# Mutating an antibody Fv against an FtsK gamma domain protein

How does an antibody grip a surface made partly of bare backbone and small polar side chains? This site on the FtsK gamma domain-containing protein of Succinatimonas hippei is a short, glycine-containing loop between helices, bordered by aromatic and charged residues. A binder has to replace the hydrogen bonds that water makes there while also matching the shape.

Target sequence: MRSFIMSKVKMGKDDPLFKTAQLFAEKYYQRNREKITPTCLQSNFGIGYPRAKKLYLAILENESKK

Starting Fv: VH: EVQLQQSGPELVKPGASVKMSCKASGYTFTNYLMNWVKQSHGKSLEWIGRINPGLDLTFYNQKFKGKATLTVDKSSRTAHMELRSLTSADSALYFCVRDYFIGGDIDAYWGQGTTVTVSS VL: DILLTQSPAILSVSPGERVSFSCRASQSVGNRLHWYQQRTNGSPRLVIKYASTLASGIPSRFSGSGSGTDFTLSINSVESEDIADYYCQQSYDEPDTFGGGTKLEIK

All structures and outcomes here come from computation, and none is a laboratory measurement. Numbering runs sequentially along each chain. Each mutant is made from, and compared with, the best design so far, called the reference.

## Light-chain E94→D

In CDR-L3, E94 only grazes target G46, I47 and G48. Shortening it to aspartate is predicted to weaken binding. The mutant cannot be placed reliably on the target, and such faint contacts do not explain the loss.

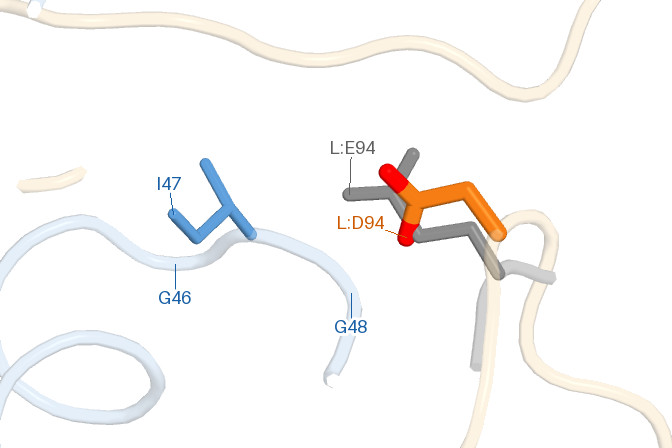
Light-chain E94→D beside target G46, I47 and G48, with the old side chain gray, the new one orange and target residues blue. Here and below, any dashes link polar atoms that lie close in one sampled model; the text follows the consensus of the predictions, so the two can differ.

## Heavy-chain Y100→D

Y100 in CDR-H3 rests against target S43. The aspartate mutant is expected to be a weaker binder. No dependable complex emerges, so the cause is uncertain, though exchanging a broad ring for a small charged group may unsettle the loop.

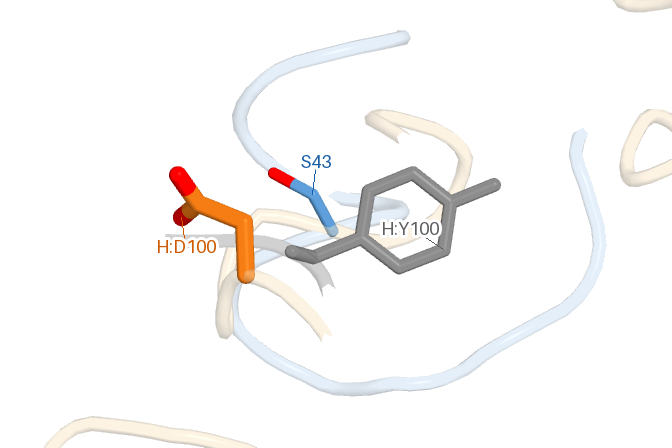
Heavy-chain Y100→D near target S43, with the mutant overlaid on the reference pose.

## Heavy-chain I102→E

I102, also in CDR-H3, lies against target F24. Glutamate leaves predicted affinity about the same, so isoleucine stays. The carboxylate forms a salt bridge with target R31, while heavy-chain G104 loses its backbone hydrogen bond to target S43. Gain and loss plausibly cancel.

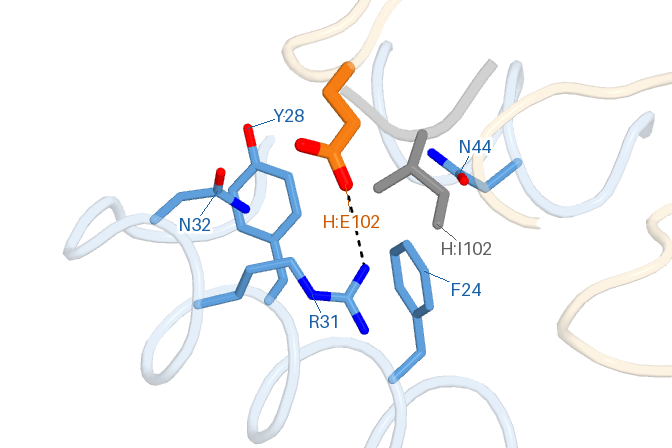
Heavy-chain I102→E among target F24, Y28, R31, N32 and N44.

## Heavy-chain F29→S

F29 in CDR-H1 has no consistent contact with the target. Serine is expected to enhance affinity, and this mutant becomes the reference.

S29 makes no lasting contact either. Instead, heavy-chain F101 settles against target S43, while heavy-chain Y100 and I102 release target S43 and F24, respectively. The benefit is presumably indirect, through how the loops sit.

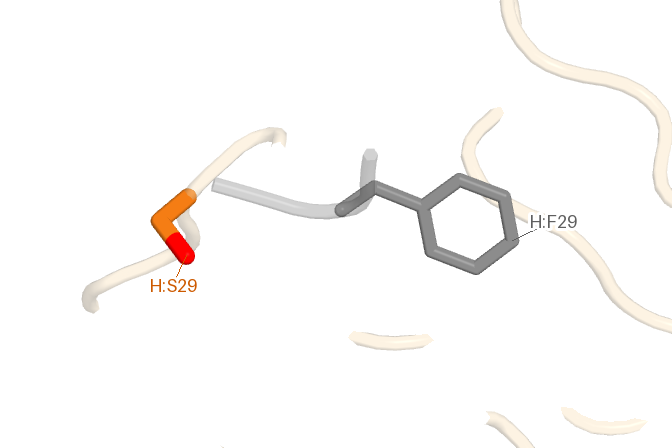
Heavy-chain F29→S, with the old binder overlaid on the new pose and no target residue near enough to draw.

## Heavy-chain F59→L

In this reference, F59 of CDR-H2 touches target I47. Leucine is expected neither to help nor to hurt, and is not kept. It still meets I47, and light-chain E94 gains a hydrogen bond to the target G48 backbone. A smaller hydrophobic group seems adequate in this setting.

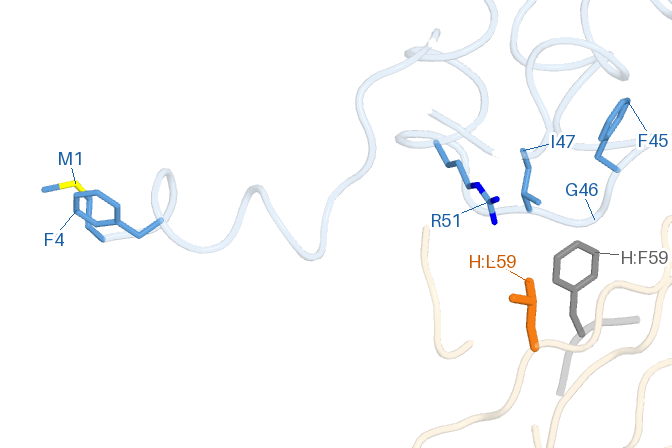
Heavy-chain F59→L with nearby target residues, including F45, G46 and I47.

## Light-chain Y50→R

The ring of Y50 in CDR-L2 leans on target T39. Arginine is expected to reduce affinity, so tyrosine remains. The modelled complex is too uncertain to read, but a flexible cation may be a poor substitute for a flat packing surface.

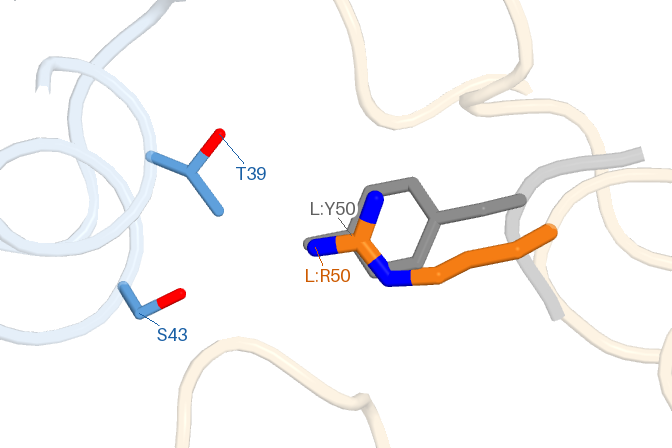
Light-chain Y50→R next to target T39 and S43.

## Heavy-chain L55→Y

L55 in CDR-H2 contacts target F45. With tyrosine, the Fv is expected to be a stronger binder, and the mutation carries forward.

Y55 spans target T20, N44 and F45 and hydrogen-bonds to N44. Elsewhere, heavy-chain N52 gains a hydrogen bond to the target F45 backbone, and heavy-chain F101 and I106 reach target C40 and S43, respectively. A ring bearing a hydroxyl probably suits this partly greasy, partly polar patch.

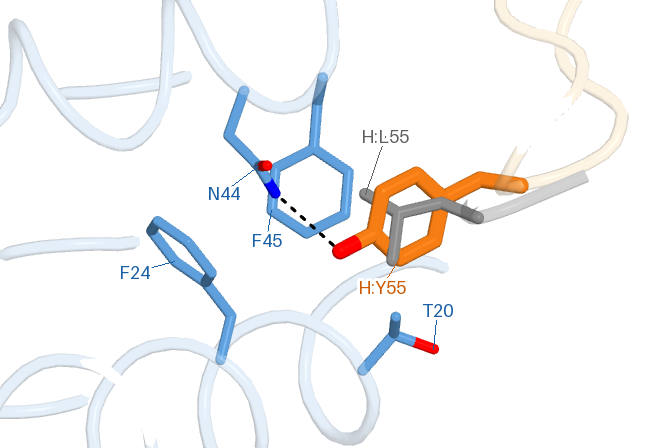
Heavy-chain L55→Y with target T20, F24, N44 and F45.

## Light-chain R32→Q

R32 in CDR-L1 hydrogen-bonds to target T39 and Q42 and lies along target Y49. Glutamine is predicted to leave binding essentially unchanged, and the reference stands. Of those contacts only the Q42 bond survives, and heavy-chain F101 leaves target C40. The positive charge appears dispensable here.

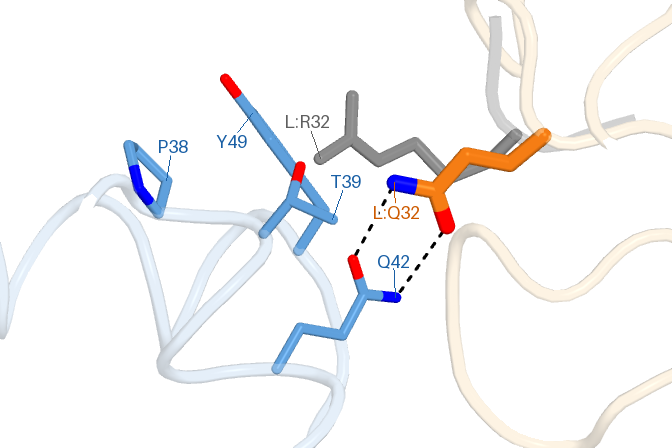
Light-chain R32→Q facing target P38, T39, Q42 and Y49.

## Heavy-chain L57→Y

L57 in CDR-H2 nestles against target L17 and F45. Tyrosine at this position is predicted to weaken binding sharply. No trustworthy pose is available, but one possibility is that this hydrophobic spot cannot accommodate a longer, polar-tipped ring.

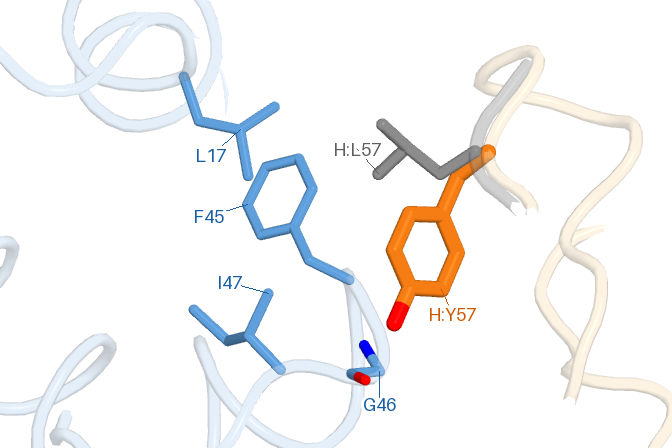
Heavy-chain L57→Y overlaid on the reference pose, with target L17, F45, G46 and I47.

## Heavy-chain F59→Y

F59 now covers both target G46 and I47. Adding a hydroxyl is expected to hurt. Y59 retains I47 and hydrogen-bonds to the target F45 backbone, but heavy-chain N52 loses its own bond there and heavy-chain L57 comes away from F45. The new hydrogen bond seems to displace more useful interactions.

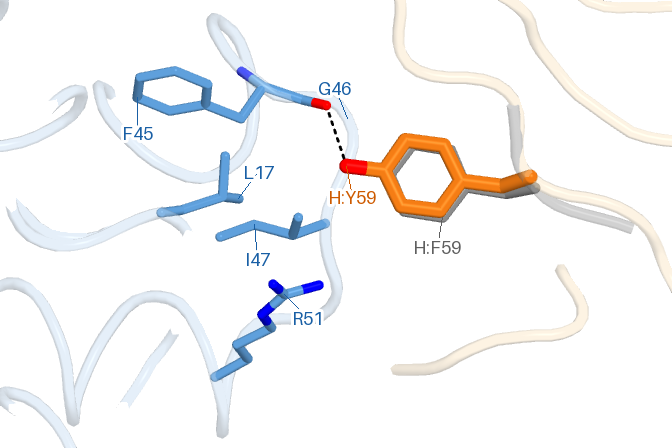
Heavy-chain F59→Y among target L17, F45, G46, I47 and R51.

## Light-chain R32→M

Methionine removes the group through which R32 bonds to target T39 and Q42 while resting on target Y49. The mutant is expected to be a comparable binder and is not adopted. M32 keeps only the Y49 contact, while heavy-chain F101 and light-chain Y50 lose target C40 and T39, respectively. Arginine's hydrogen bonds apparently offer little net gain over bonds to water.

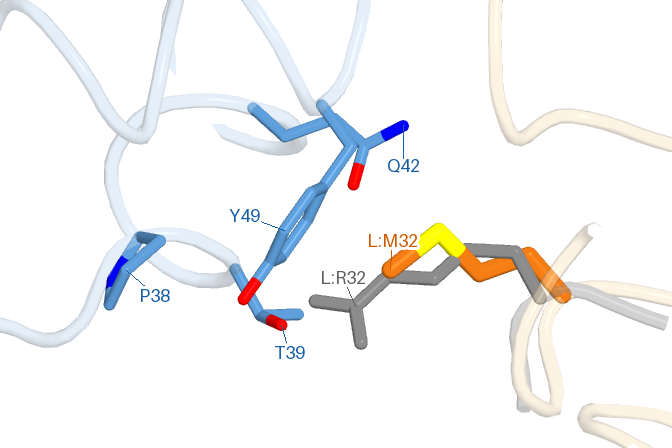
Light-chain R32→M beside target P38, T39, Q42 and Y49.

## Heavy-chain N52→I

N52 in CDR-H2 hydrogen-bonds to the backbone of target N44 and F45. Isoleucine is expected to reduce affinity greatly.

It touches F45 but cannot supply those bonds. Heavy-chain L33 and F59 also lose target G46, and heavy-chain L57 loses target F45. Asparagine likely both satisfies the polar backbone and positions the surrounding packing.

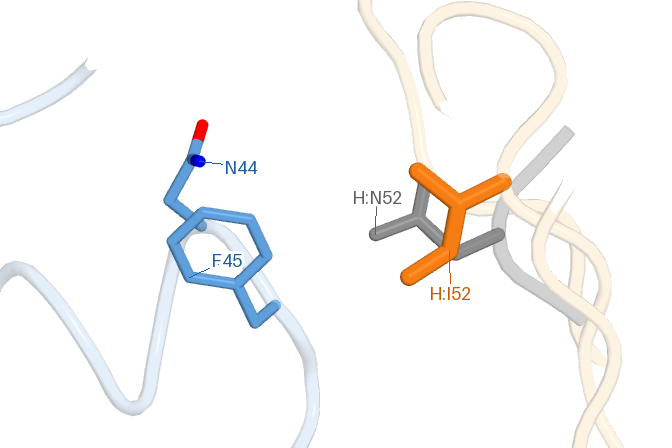
Heavy-chain N52→I at target N44 and F45.

## Light-chain G30→E

G30 in CDR-L1 makes no persistent target contact. Glutamate is predicted to strengthen binding, giving a new reference. E30 lies against target Y49 and forms a salt bridge with target K53. It probably helps by extending the interface without sacrificing existing contacts.

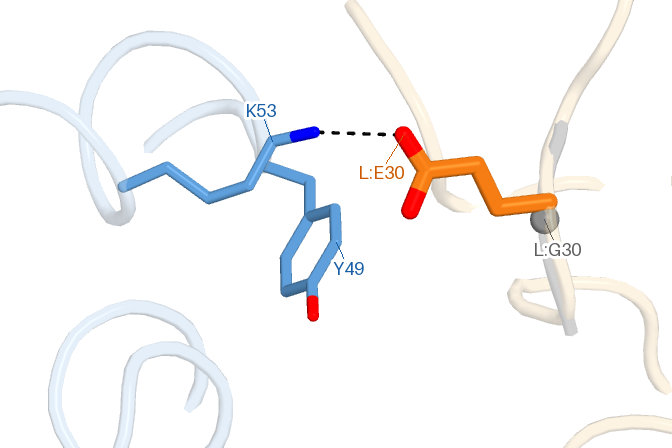
Light-chain G30→E with target Y49 and K53.

## Light-chain R32→Y

With light-chain E30 in place, R32 hydrogen-bonds to target T39 and Q42 and presses against T39 and Y49. The tyrosine mutant is expected to be a much weaker binder.

Y32 keeps a bond to T39 and contact with Y49, but E30 loses both its interactions, and heavy-chain F101 leaves target C40. Since glutamine and methionine are tolerated, albeit before E30 is present, the likely trouble is a rigid ring disturbing its neighbor.

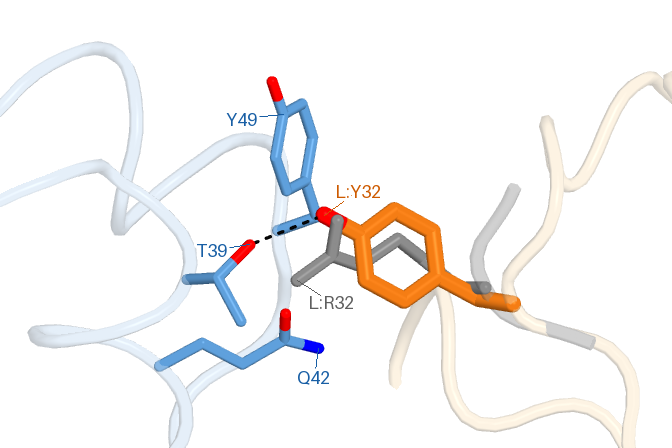
Light-chain R32→Y near target T39, Q42 and Y49.

## Light-chain S91→F

S91 in CDR-L3 uses its backbone to hydrogen-bond with target Q42. Phenylalanine is expected to help, and it joins the reference. The backbone bond persists, and the ring now lies against Q42. That added packing, perhaps also sheltering the bond from water, could explain the gain.

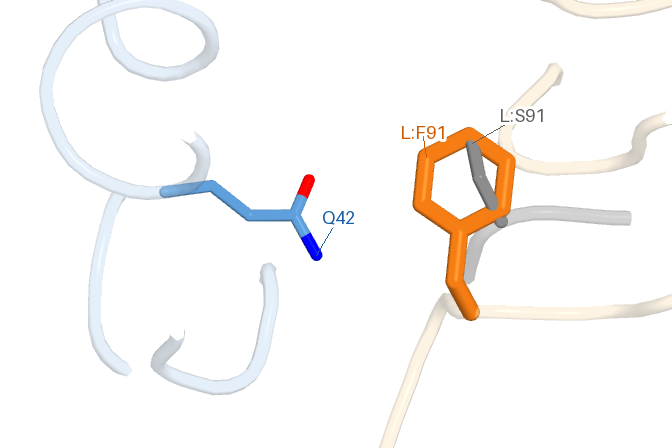
Light-chain S91→F alongside target Q42.

## Heavy-chain F59→L in the updated reference

F59 contacts target G46 and I47 in an Fv that has since acquired heavy-chain Y55 and light-chain E30 and F91. This time, leucine is predicted to weaken binding.

L59 reaches only I47. Heavy-chain F101 shifts from target C40 to N44, and light-chain F91 loses its packing against target Q42. The earlier tolerance evidently depends on context, possibly because phenylalanine had no G46 contact to lose then.

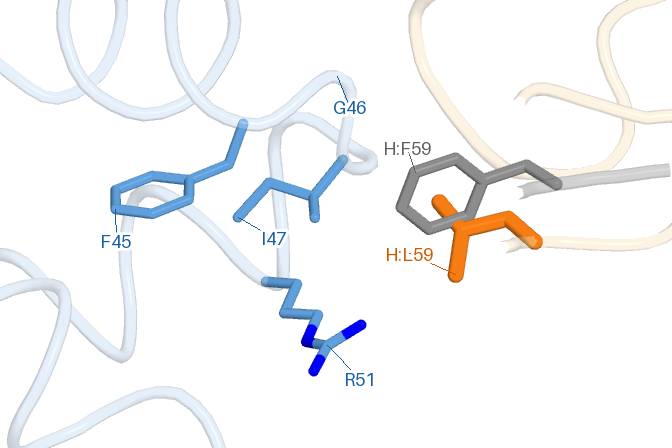
Heavy-chain F59→L with target F45, G46, I47 and R51.

## Heavy-chain R50→Y

R50 in CDR-H2 sits against target G46 and hydrogen-bonds to its backbone. Tyrosine is expected to hurt badly.

It still touches G46 but bonds to the target F45 backbone instead. Heavy-chain N52 loses its bond there, and heavy-chain F59 loses target G46 and I47. Redirecting the hydrogen bond probably disrupts the fit around the whole loop.

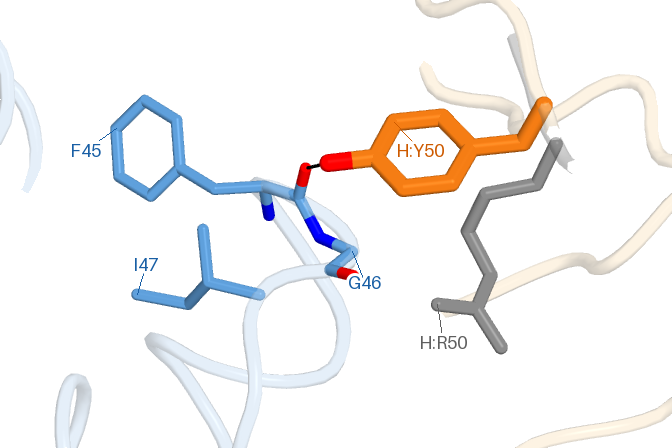
Heavy-chain R50→Y beside target F45, G46 and I47.

## The resulting Fv

The best design combines heavy-chain F29→S and L55→Y with light-chain G30→E and S91→F. It is expected to be a much stronger binder than the starting Fv, and its interface is modelled with confidence.

Final sequence: VH: EVQLQQSGPELVKPGASVKMSCKASGYTSTNYLMNWVKQSHGKSLEWIGRINPGYDLTFYNQKFKGKATLTVDKSSRTAHMELRSLTSADSALYFCVRDYFIGGDIDAYWGQGTTVTVSS VL: DILLTQSPAILSVSPGERVSFSCRASQSVENRLHWYQQRTNGSPRLVIKYASTLASGIPSRFSGSGSGTDFTLSINSVESEDIADYYCQQFYDEPDTFGGGTKLEIK

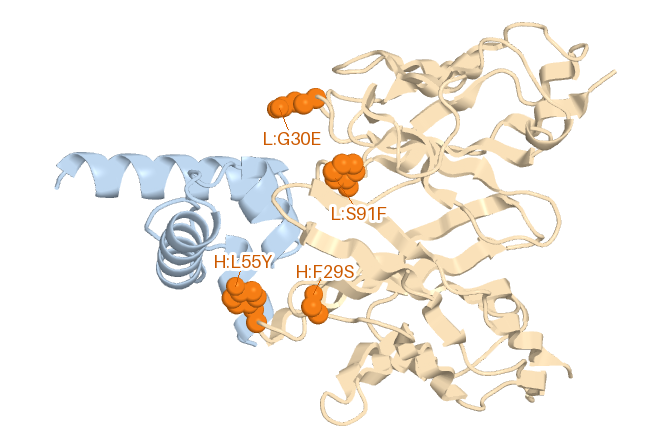
The final complex, with the target pale blue, the Fv pale orange and the mutated side chains as orange spheres.

## What this target wants from a binder

The predictions favor hydrogen bonds to the target's backbone, surrounded by close packing. Heavy-chain R50 and N52 supply those bonds along target N44 to G46, while light-chain Y92 pairs backbone to backbone with target Y49. Around them, the preferred heavy-chain residues are tyrosine at 55 for the mixed polar and nonpolar patch, leucine at 57 against target L17 and F45, and phenylalanine at 59 over target G46 and I47. Serine at heavy-chain 29 seems to help indirectly.

On the light chain, the models favor glutamate at 30 opposite target K53, phenylalanine at 91 against target Q42, and tyrosine at 50 against target T39. Light-chain 32 tolerates flexible side chains, charged or not, at least without E30.

The predictions argue most strongly against tyrosine at heavy-chain 50 or 57 or light-chain 32, and isoleucine at heavy-chain 52. Aspartate at heavy-chain 100 or light-chain 94 is also disfavored. Above all, avoid gaining a new contact at the cost of a neighbor's backbone hydrogen bond.